# Reading a minibinder's interface, swap by swap

The starting design is a 73-residue helical minibinder that lies across strands and loops of its target, a bacterial protein containing a putative ATP-dependent zinc protease domain. All structures and outcomes here are model predictions, and experiments might tell a different story.

Target sequence: MSGPRRNRRGRRRLTTIGWRERVSLPDFDLTRIRAKIDTGAQTSALHAVRPEFTEQDDGEWISFELYPRRRSRRDAVRVSAKIVDRRWIKSSNGERELRPVISTQLELGDEAWEAEFTLTNRDSMSYRMILGRSALRGRFTIDSGLSYLLSGGE

Starting design: MNKEEKKAYKQAKKFAEKLYDQGKPKKQIKKEVIEFFKKKQNPNKKESSDELFPIVVLLYYMVKDVVKEKKKQ

This is the structural model for those sequences.
Amino acid sequence: MSGPRRNRRGRRRLTTIGWRERVSLPDFDLTRIRAKIDTGAQTSALHAVRPEFTEQDDGEWISFELYPRRRSRRDAVRVSAKIVDRRWIKSSNGERELRPVISTQLELGDEAWEAEFTLTNRDSMSYRMILGRSALRGRFTIDSGLSYLLSGGE
Amino acid sequence: MNKEEKKAYKQAKKFAEKLYDQGKPKKQIKKEVIEFFKKKQNPNKKESSDELFPIVVLLYYMVKDVVKEKKKQ
């Protein structure tokens, strides 16, 4: 399912999410992944390690490892996705980094859509996934004082 | 990148061009260039792929671009 279901209805309000939520990445068979909502970022980012690039008939692919569990590296999951772009991303410290960009299905609450993620090492960050403006546009409003409004509980 | 990483990157690019001229396939060039760069940075240090992730991406695209440019010639 793509796009907000009620944008054409005019008076329909967007669903409110907190400054952090738990989301699913169904293409990777992952659920309840913590994500920070980061309106300072245009494109979402996902912590990835041990990248391997593969050329296939339909384009270039990348396989990589994700850590779905908070504060654990023991349960790394290896996944693959098609590379849709490469982008230079300027981090909050001003340094630029070239990142592959993938597109994969993202689920949050009742919404499911294709979202772009830059892949990078976020080992030093408290959130391995951030959702940027491009993933959120037209779908949600954000309450900066609340957490996990759609993902149920802690 | 720091000064030493920039130097190693330039050497890695020259190495990629040499491997292409030797007729090696792109997949092998990518593998050898990444190994070349790692040894230039940390000849005696145990490897950590997590620490090298941004560089691996950069080198991958550098090799792809070298091969693409060489094919135009």

The binder's third helix makes most of the contact. At one end, its Asp50 pairs with target Arg50 and Arg73, and its Phe53 nestles among target Ala48, Val49, Pro51, Leu119 and Thr120. Farther along, binder Tyr60 rests on target Phe53 and Glu60, and binder Tyr61 on target Arg86 and Leu98. From the second helix, binder Lys26 and Lys30 reach target Glu55.

Swaps are always in the binder. Each variant is built on, and compared with, the best so far: the working design.

## Variant 1

Q: Does predicted affinity rise or fall with lysine in place of Pro54 and tryptophan in place of both Tyr61 and Asp65?

A: Neither, so the working design stays. Trp61 spreads onto target Ile83, Arg99 and Pro100, but Trp65 gives up the salt bridge to target Arg86, and binder Leu58 leaves target Trp88. These changes may cancel. Lys54 touches target Glu97, as proline does.

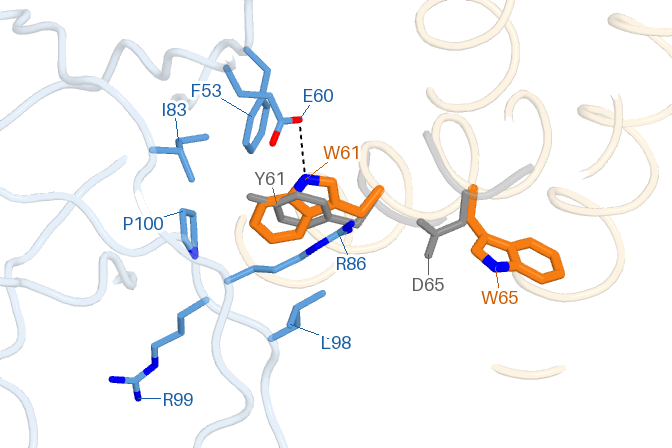
Tryptophans at 61 and 65 near target Arg86 and Leu98, with old side chains gray, new ones orange and target residues blue. Throughout, dashed lines are the polar contacts of just the one model drawn; the description keeps to bonds found in a majority of the models.

## Variant 2

Q: Can glutamate in place of Ser49, phenylalanine in place of Tyr61 and valine in place of Lys64 at least match the working design?

A: Yes, predicted binding is far better, and this becomes the working design. Phe61 adds target Ile83 and Pro100 to tyrosine's contacts, plausibly suiting that greasy patch. Val64 drops the salt bridge to target Glu60, which binder Lys26 picks up. Glu49 finds no steady partner. No swap can be credited alone.

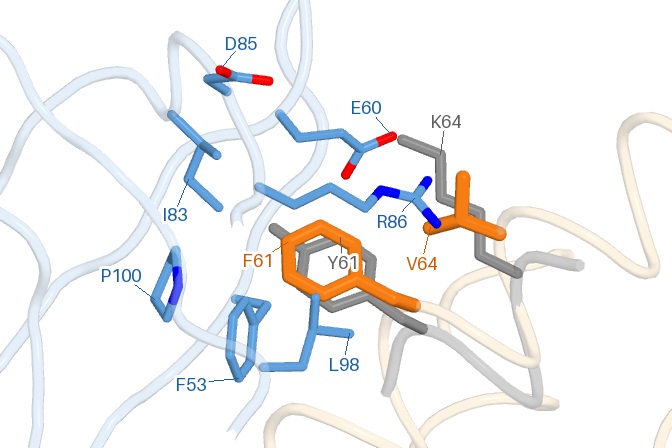
Phenylalanine at 61 and valine at 64, with target Glu60, Ile83, Arg86, Leu98 and Pro100.

## Variant 3

Q: Up, down or flat: binding with glycine in place of Lys26, asparagine in place of Leu58 and lysine in place of Tyr60?

A: Far down, the model predicts. Gly26 loses the salt bridges to target Glu55 and Glu60, and polar Asn58 leaves target Trp88. Lys60 trades tyrosine's hydrogen bond with target Glu60 for a salt bridge with target Glu52, apparently too little compensation.

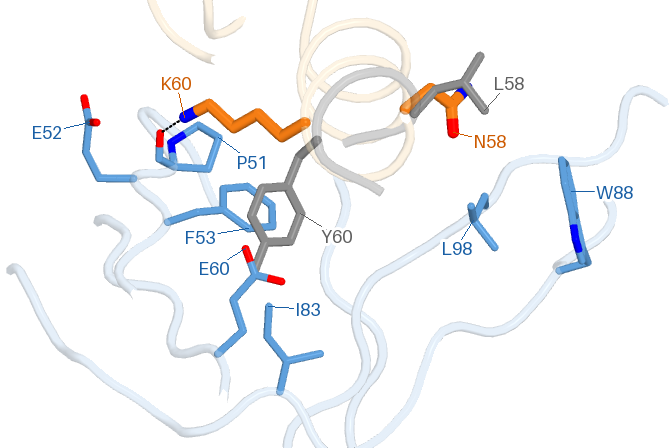
Lysine at 60 and asparagine at 58, with target Glu52, Phe53, Glu60 and Trp88.

## Variant 4

Q: Quick check on asparagine in place of Lys26, methionine in place of Asp50 and alanine in place of Phe61: gain, loss or wash?

A: A large predicted loss, with no reliable docking. The swaps remove charges that pair with target Glu55, Glu60 and Arg50, plus the ring covering target Leu98. Any of these could matter.

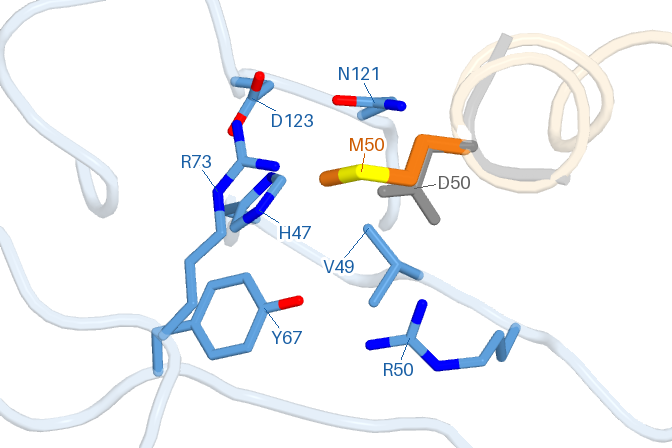
Methionine at 50, with target Val49, Arg50, Arg73 and Asn121.

## Variant 5

Q: Would phenylalanine in place of Glu51 and isoleucine in place of both Phe53 and Phe61 help or hurt?

A: They hurt predicted binding badly, leaving the binder's placement uncertain. Binder Glu51 only grazes target Asn121, so suspicion falls on the lost rings. Isoleucine is hydrophobic too, but its shorter, branched shape may fill their sites poorly.

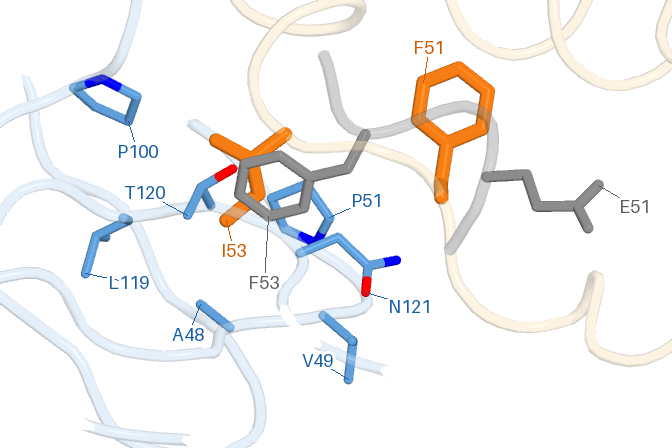
Isoleucine at 53 and phenylalanine at 51, with target Ala48, Pro51, Leu119 and Asn121.

## Variant 6

Q: What happens to target engagement with tryptophan in place of Phe53, leucine in place of Val56 and tyrosine in place of Val57?

A: It is predicted to weaken. Trp53 keeps target Pro51 and reaches Asn121 but loses Ala48, Leu119 and Thr120, suggesting it is too bulky for the pocket. Tyr57 trades target Arg99 for Pro51 and Phe53, while Leu56 makes no lasting contact.

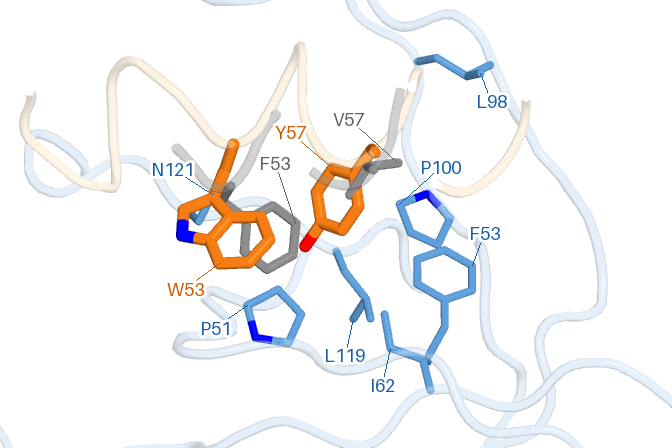
Tryptophan at 53 and tyrosine at 57, with target Pro51, Phe53, Pro100 and Leu119.

## Variant 7

Q: Is affinity gained or lost with glutamate in place of Lys26, arginine in place of Lys30 and glutamate in place of Tyr60?

A: Predicted affinity falls sharply, and no convincing complex forms. The new glutamates replace side chains that bond to target Glu55 and Glu60, so repulsion is a likely cause. Arg30 preserves its position's positive charge.

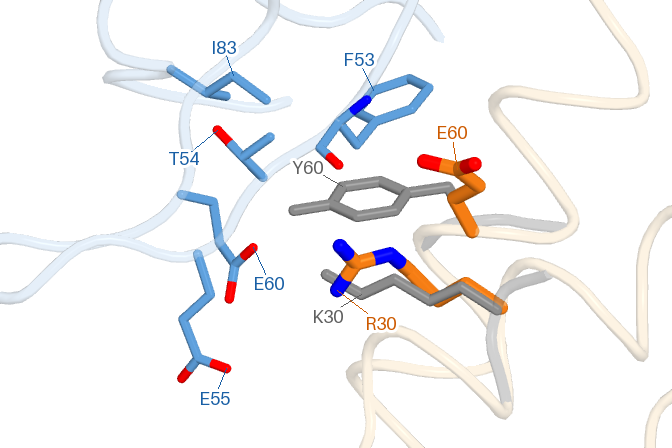
Glutamate at 60 and arginine at 30, laid onto the earlier pose, with target Phe53, Glu55 and Glu60.

## Variant 8

Q: Do histidine in place of Asp50, lysine in place of Tyr60 and glutamine in place of Val64 clear the working design's bar?

A: No, the prediction falls far short, with no trustworthy pose. The acid facing target Arg50 and the ring on target Phe53 both go. Lys60 also appears in variant 3, though never alone.

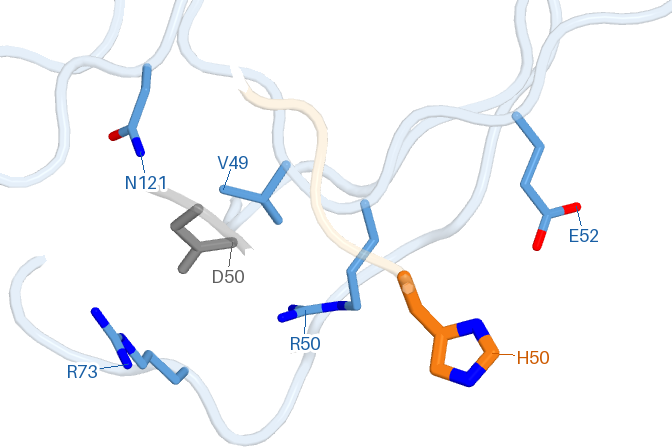
Histidine at 50, laid onto the earlier pose, with target Arg50, Arg73 and Asn121.

## Variant 9

Q: Does binding go up, go down or stay flat with serine in place of Glu49, isoleucine in place of Val56 and leucine in place of Phe61?

A: Down, in the model, and the binder shifts. Leu61 loses target Leu98 and Pro100 while picking up Glu60. Ile56 gains target Pro51 and Phe53, and Ser49 merely brushes target Arg50. An aromatic ring at 61 may help hold the helix in register.

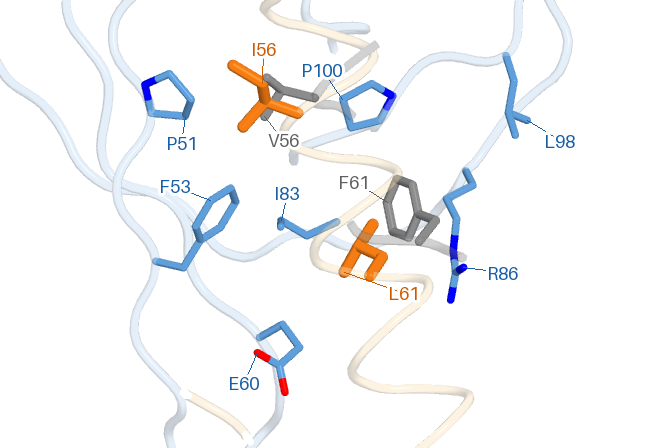
Leucine at 61 and isoleucine at 56, with target Pro51, Phe53, Ile83 and Leu98.

## Variant 10

Q: Gain, loss or wash for tyrosine in place of both Lys26 and Glu51, and aspartate in place of Val64?

A: A steep predicted loss. Tyr26 forfeits lysine's salt bridges, and Asp64 puts negative charge beside target Glu60, both probably costly at this acidic patch. Tyr51 stays as peripheral as glutamate.

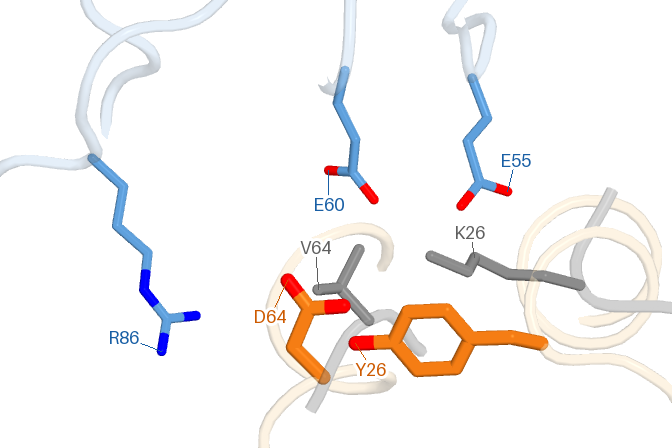
Tyrosine at 26 and aspartate at 64, with target Glu55, Glu60 and Arg86.

## Variant 11

Q: Would histidine in place of Lys30, glycine in place of Asn42 and glutamate in place of Asp50 be a gain or a loss?

A: A large predicted gain, making this the working design. The longer Glu50 lies against target Asn121 and Arg122, while binder Glu49 takes over the salt bridge to target Arg50 and the backbone hydrogen bond to Asn121. His30 exchanges its salt bridge with target Glu60 for contact with target Phe53. Gly42 sits in a loop without a steady partner. The acids' new division of labor may help, though no swap is isolated.

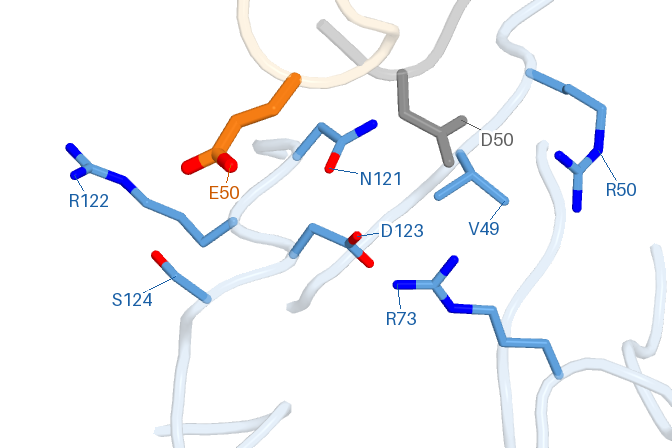
Glutamate at 50, with target Arg50, Asn121, Arg122 and Asp123.

## Variant 12

Q: How does engagement respond to leucine in place of Phe15, isoleucine in place of Asn44 and glutamine in place of Pro54?

A: No real change is predicted, so the working design stays. Positions 15 and 44 have no steady target contact either way, and Gln54 still touches target Glu97. Binder Glu49 loses its salt bridge to target Arg50, so that bridge may be dispensable.

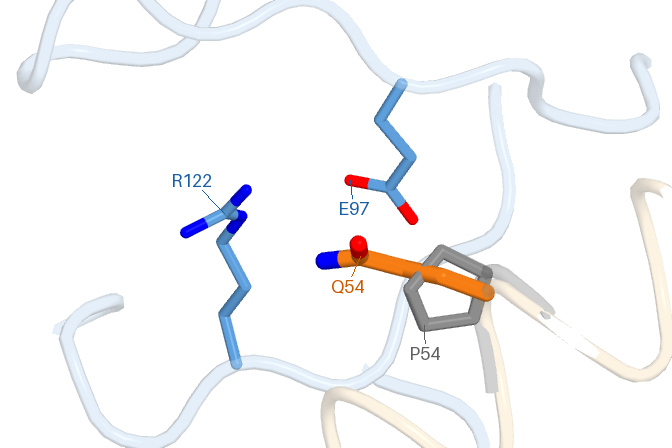
Glutamine at 54, with target Glu97 and Arg122.

## Variant 13

Q: Does affinity improve or slip with threonine in place of Lys26, tyrosine in place of Glu50 and serine in place of Val57?

A: It slips in the prediction. Thr26 and Tyr50 lose their hold on the target, as do binder His30 and Glu49. Ser57 hydrogen-bonds to the backbone of target Leu98 but gives up valine's contact with target Arg99 and Pro100.

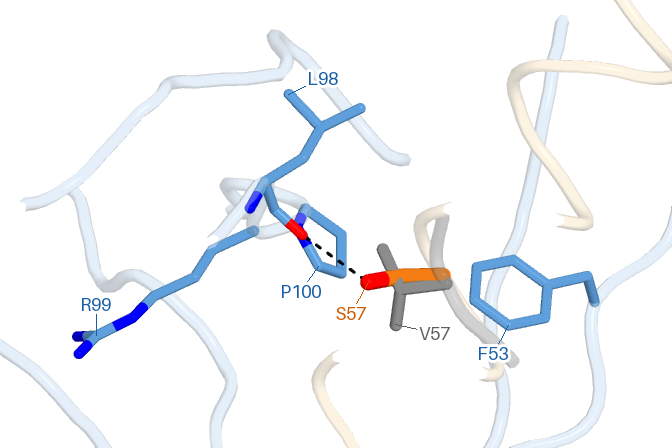
Serine at 57, with target Leu98, Arg99 and Pro100.

## Variant 14

Q: Are lysine in place of Glu50, tyrosine in place of Phe53 and isoleucine in place of Tyr60 at least as good as the working design?

A: No, predicted binding is far worse, and the pose shifts. Tyr53 keeps the pocket contacts and adds a hydrogen bond to the backbone of target Leu119, so the trouble may lie elsewhere. Lys50 leaves target Asn121 and Arg122 for Asp123, and Ile60 loses the hydrogen bond to target Glu60.

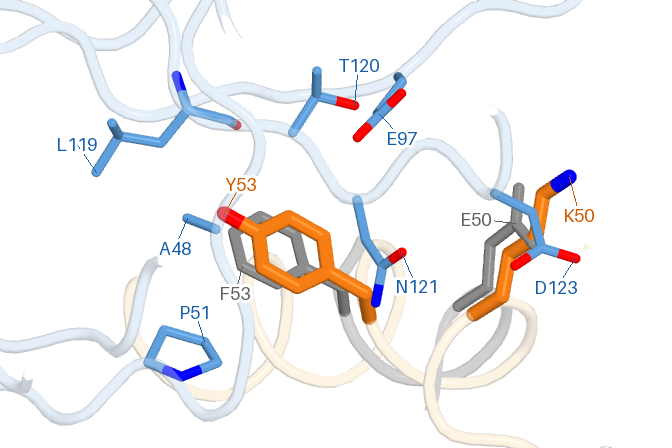
Tyrosine at 53 and lysine at 50, with target Pro51, Leu119, Asn121 and Asp123.

## Variant 15

Q: Up, down or flat with arginine in place of Glu50, methionine in place of Phe53 and glutamine in place of Tyr60?

A: Far down in the model, with the binder docking differently. Met53 leaves the pocket for target Phe53, Arg86 and Leu98, Gln60 moves to target Glu97 and Leu98, and Arg50 has no steady partner. Losing both rings may remove what orients the helix.

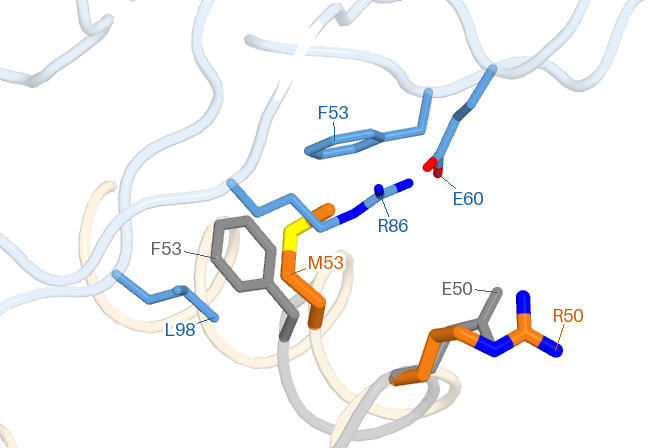
Methionine at 53 and arginine at 50, with the old binder laid onto the new pose, and target Phe53, Arg86 and Leu98.

## Variant 16

Q: Gain, loss or wash with glutamate in place of Lys26, serine in place of Glu49 and aspartate in place of Glu50?

A: A predicted loss. Glu26 faces the like charge of target Glu55, and Ser49 touches target Arg50 without a salt bridge. Asp50 takes back the backbone hydrogen bond to target Asn121 but sits near target Asp123. Repulsion at both sites plausibly contributes.

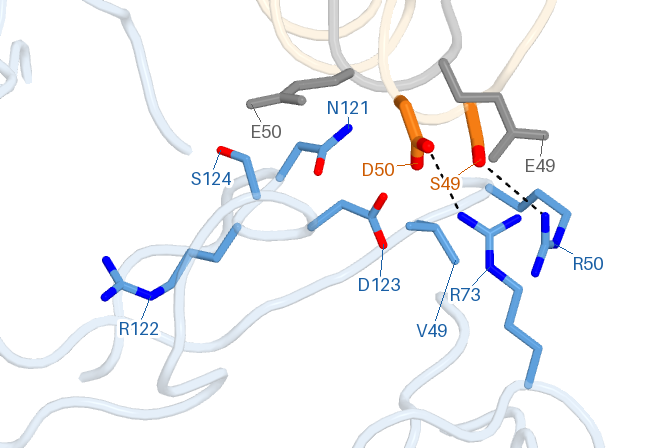
Aspartate at 50 and serine at 49, with target Arg50, Asn121, Arg122 and Asp123.

## What this target wants

The best design is variant 11, which carries forward the swaps of variant 2. It has a confidently modelled interface and far better predicted binding than the start.

Final design: MNKEEKKAYKQAKKFAEKLYDQGKPKKQIHKEVIEFFKKKQGPNKKESEEELFPIVVLLYFMVVDVVKEKKKQ

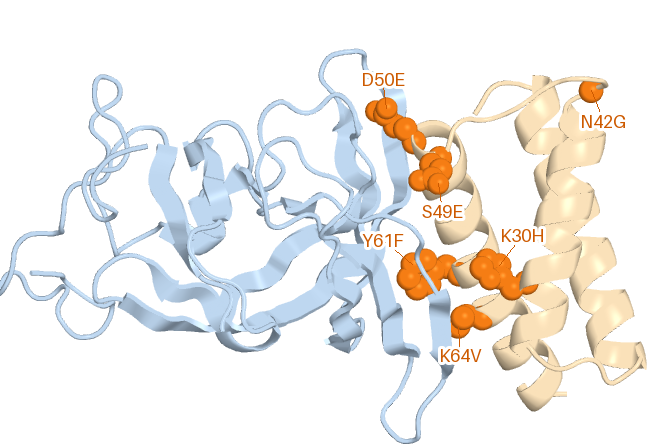
The final complex, with the target pale blue, the binder pale orange and side chains that differ from the start as orange spheres.

Because swaps always come in groups, each preference is an inference. The predictions favor three aromatic anchors on the binder: Phe53 in the pocket by target Pro51 and Leu119, Tyr60 against target Phe53 and Glu60, and Phe61 over target Ile83, Leu98 and Pro100. Binder Val57 and Leu58 supply hydrophobic contact between them, while position 54 appears tolerant.

Around that core, the predictions favor binder Lys26 facing target Glu55 and Glu60, and glutamates at 49 and 50 along target Arg50, Asn121 and Arg122. The best design also sets His30 on target Phe53, keeps neutral Val64 beside target Glu60, and pairs Asp65 with target Arg86.

They disfavor non-aromatic replacements for the anchors, tryptophan at 53, positive charge at 50, and acids at 26, 60 or 64, close to the target's own glutamates.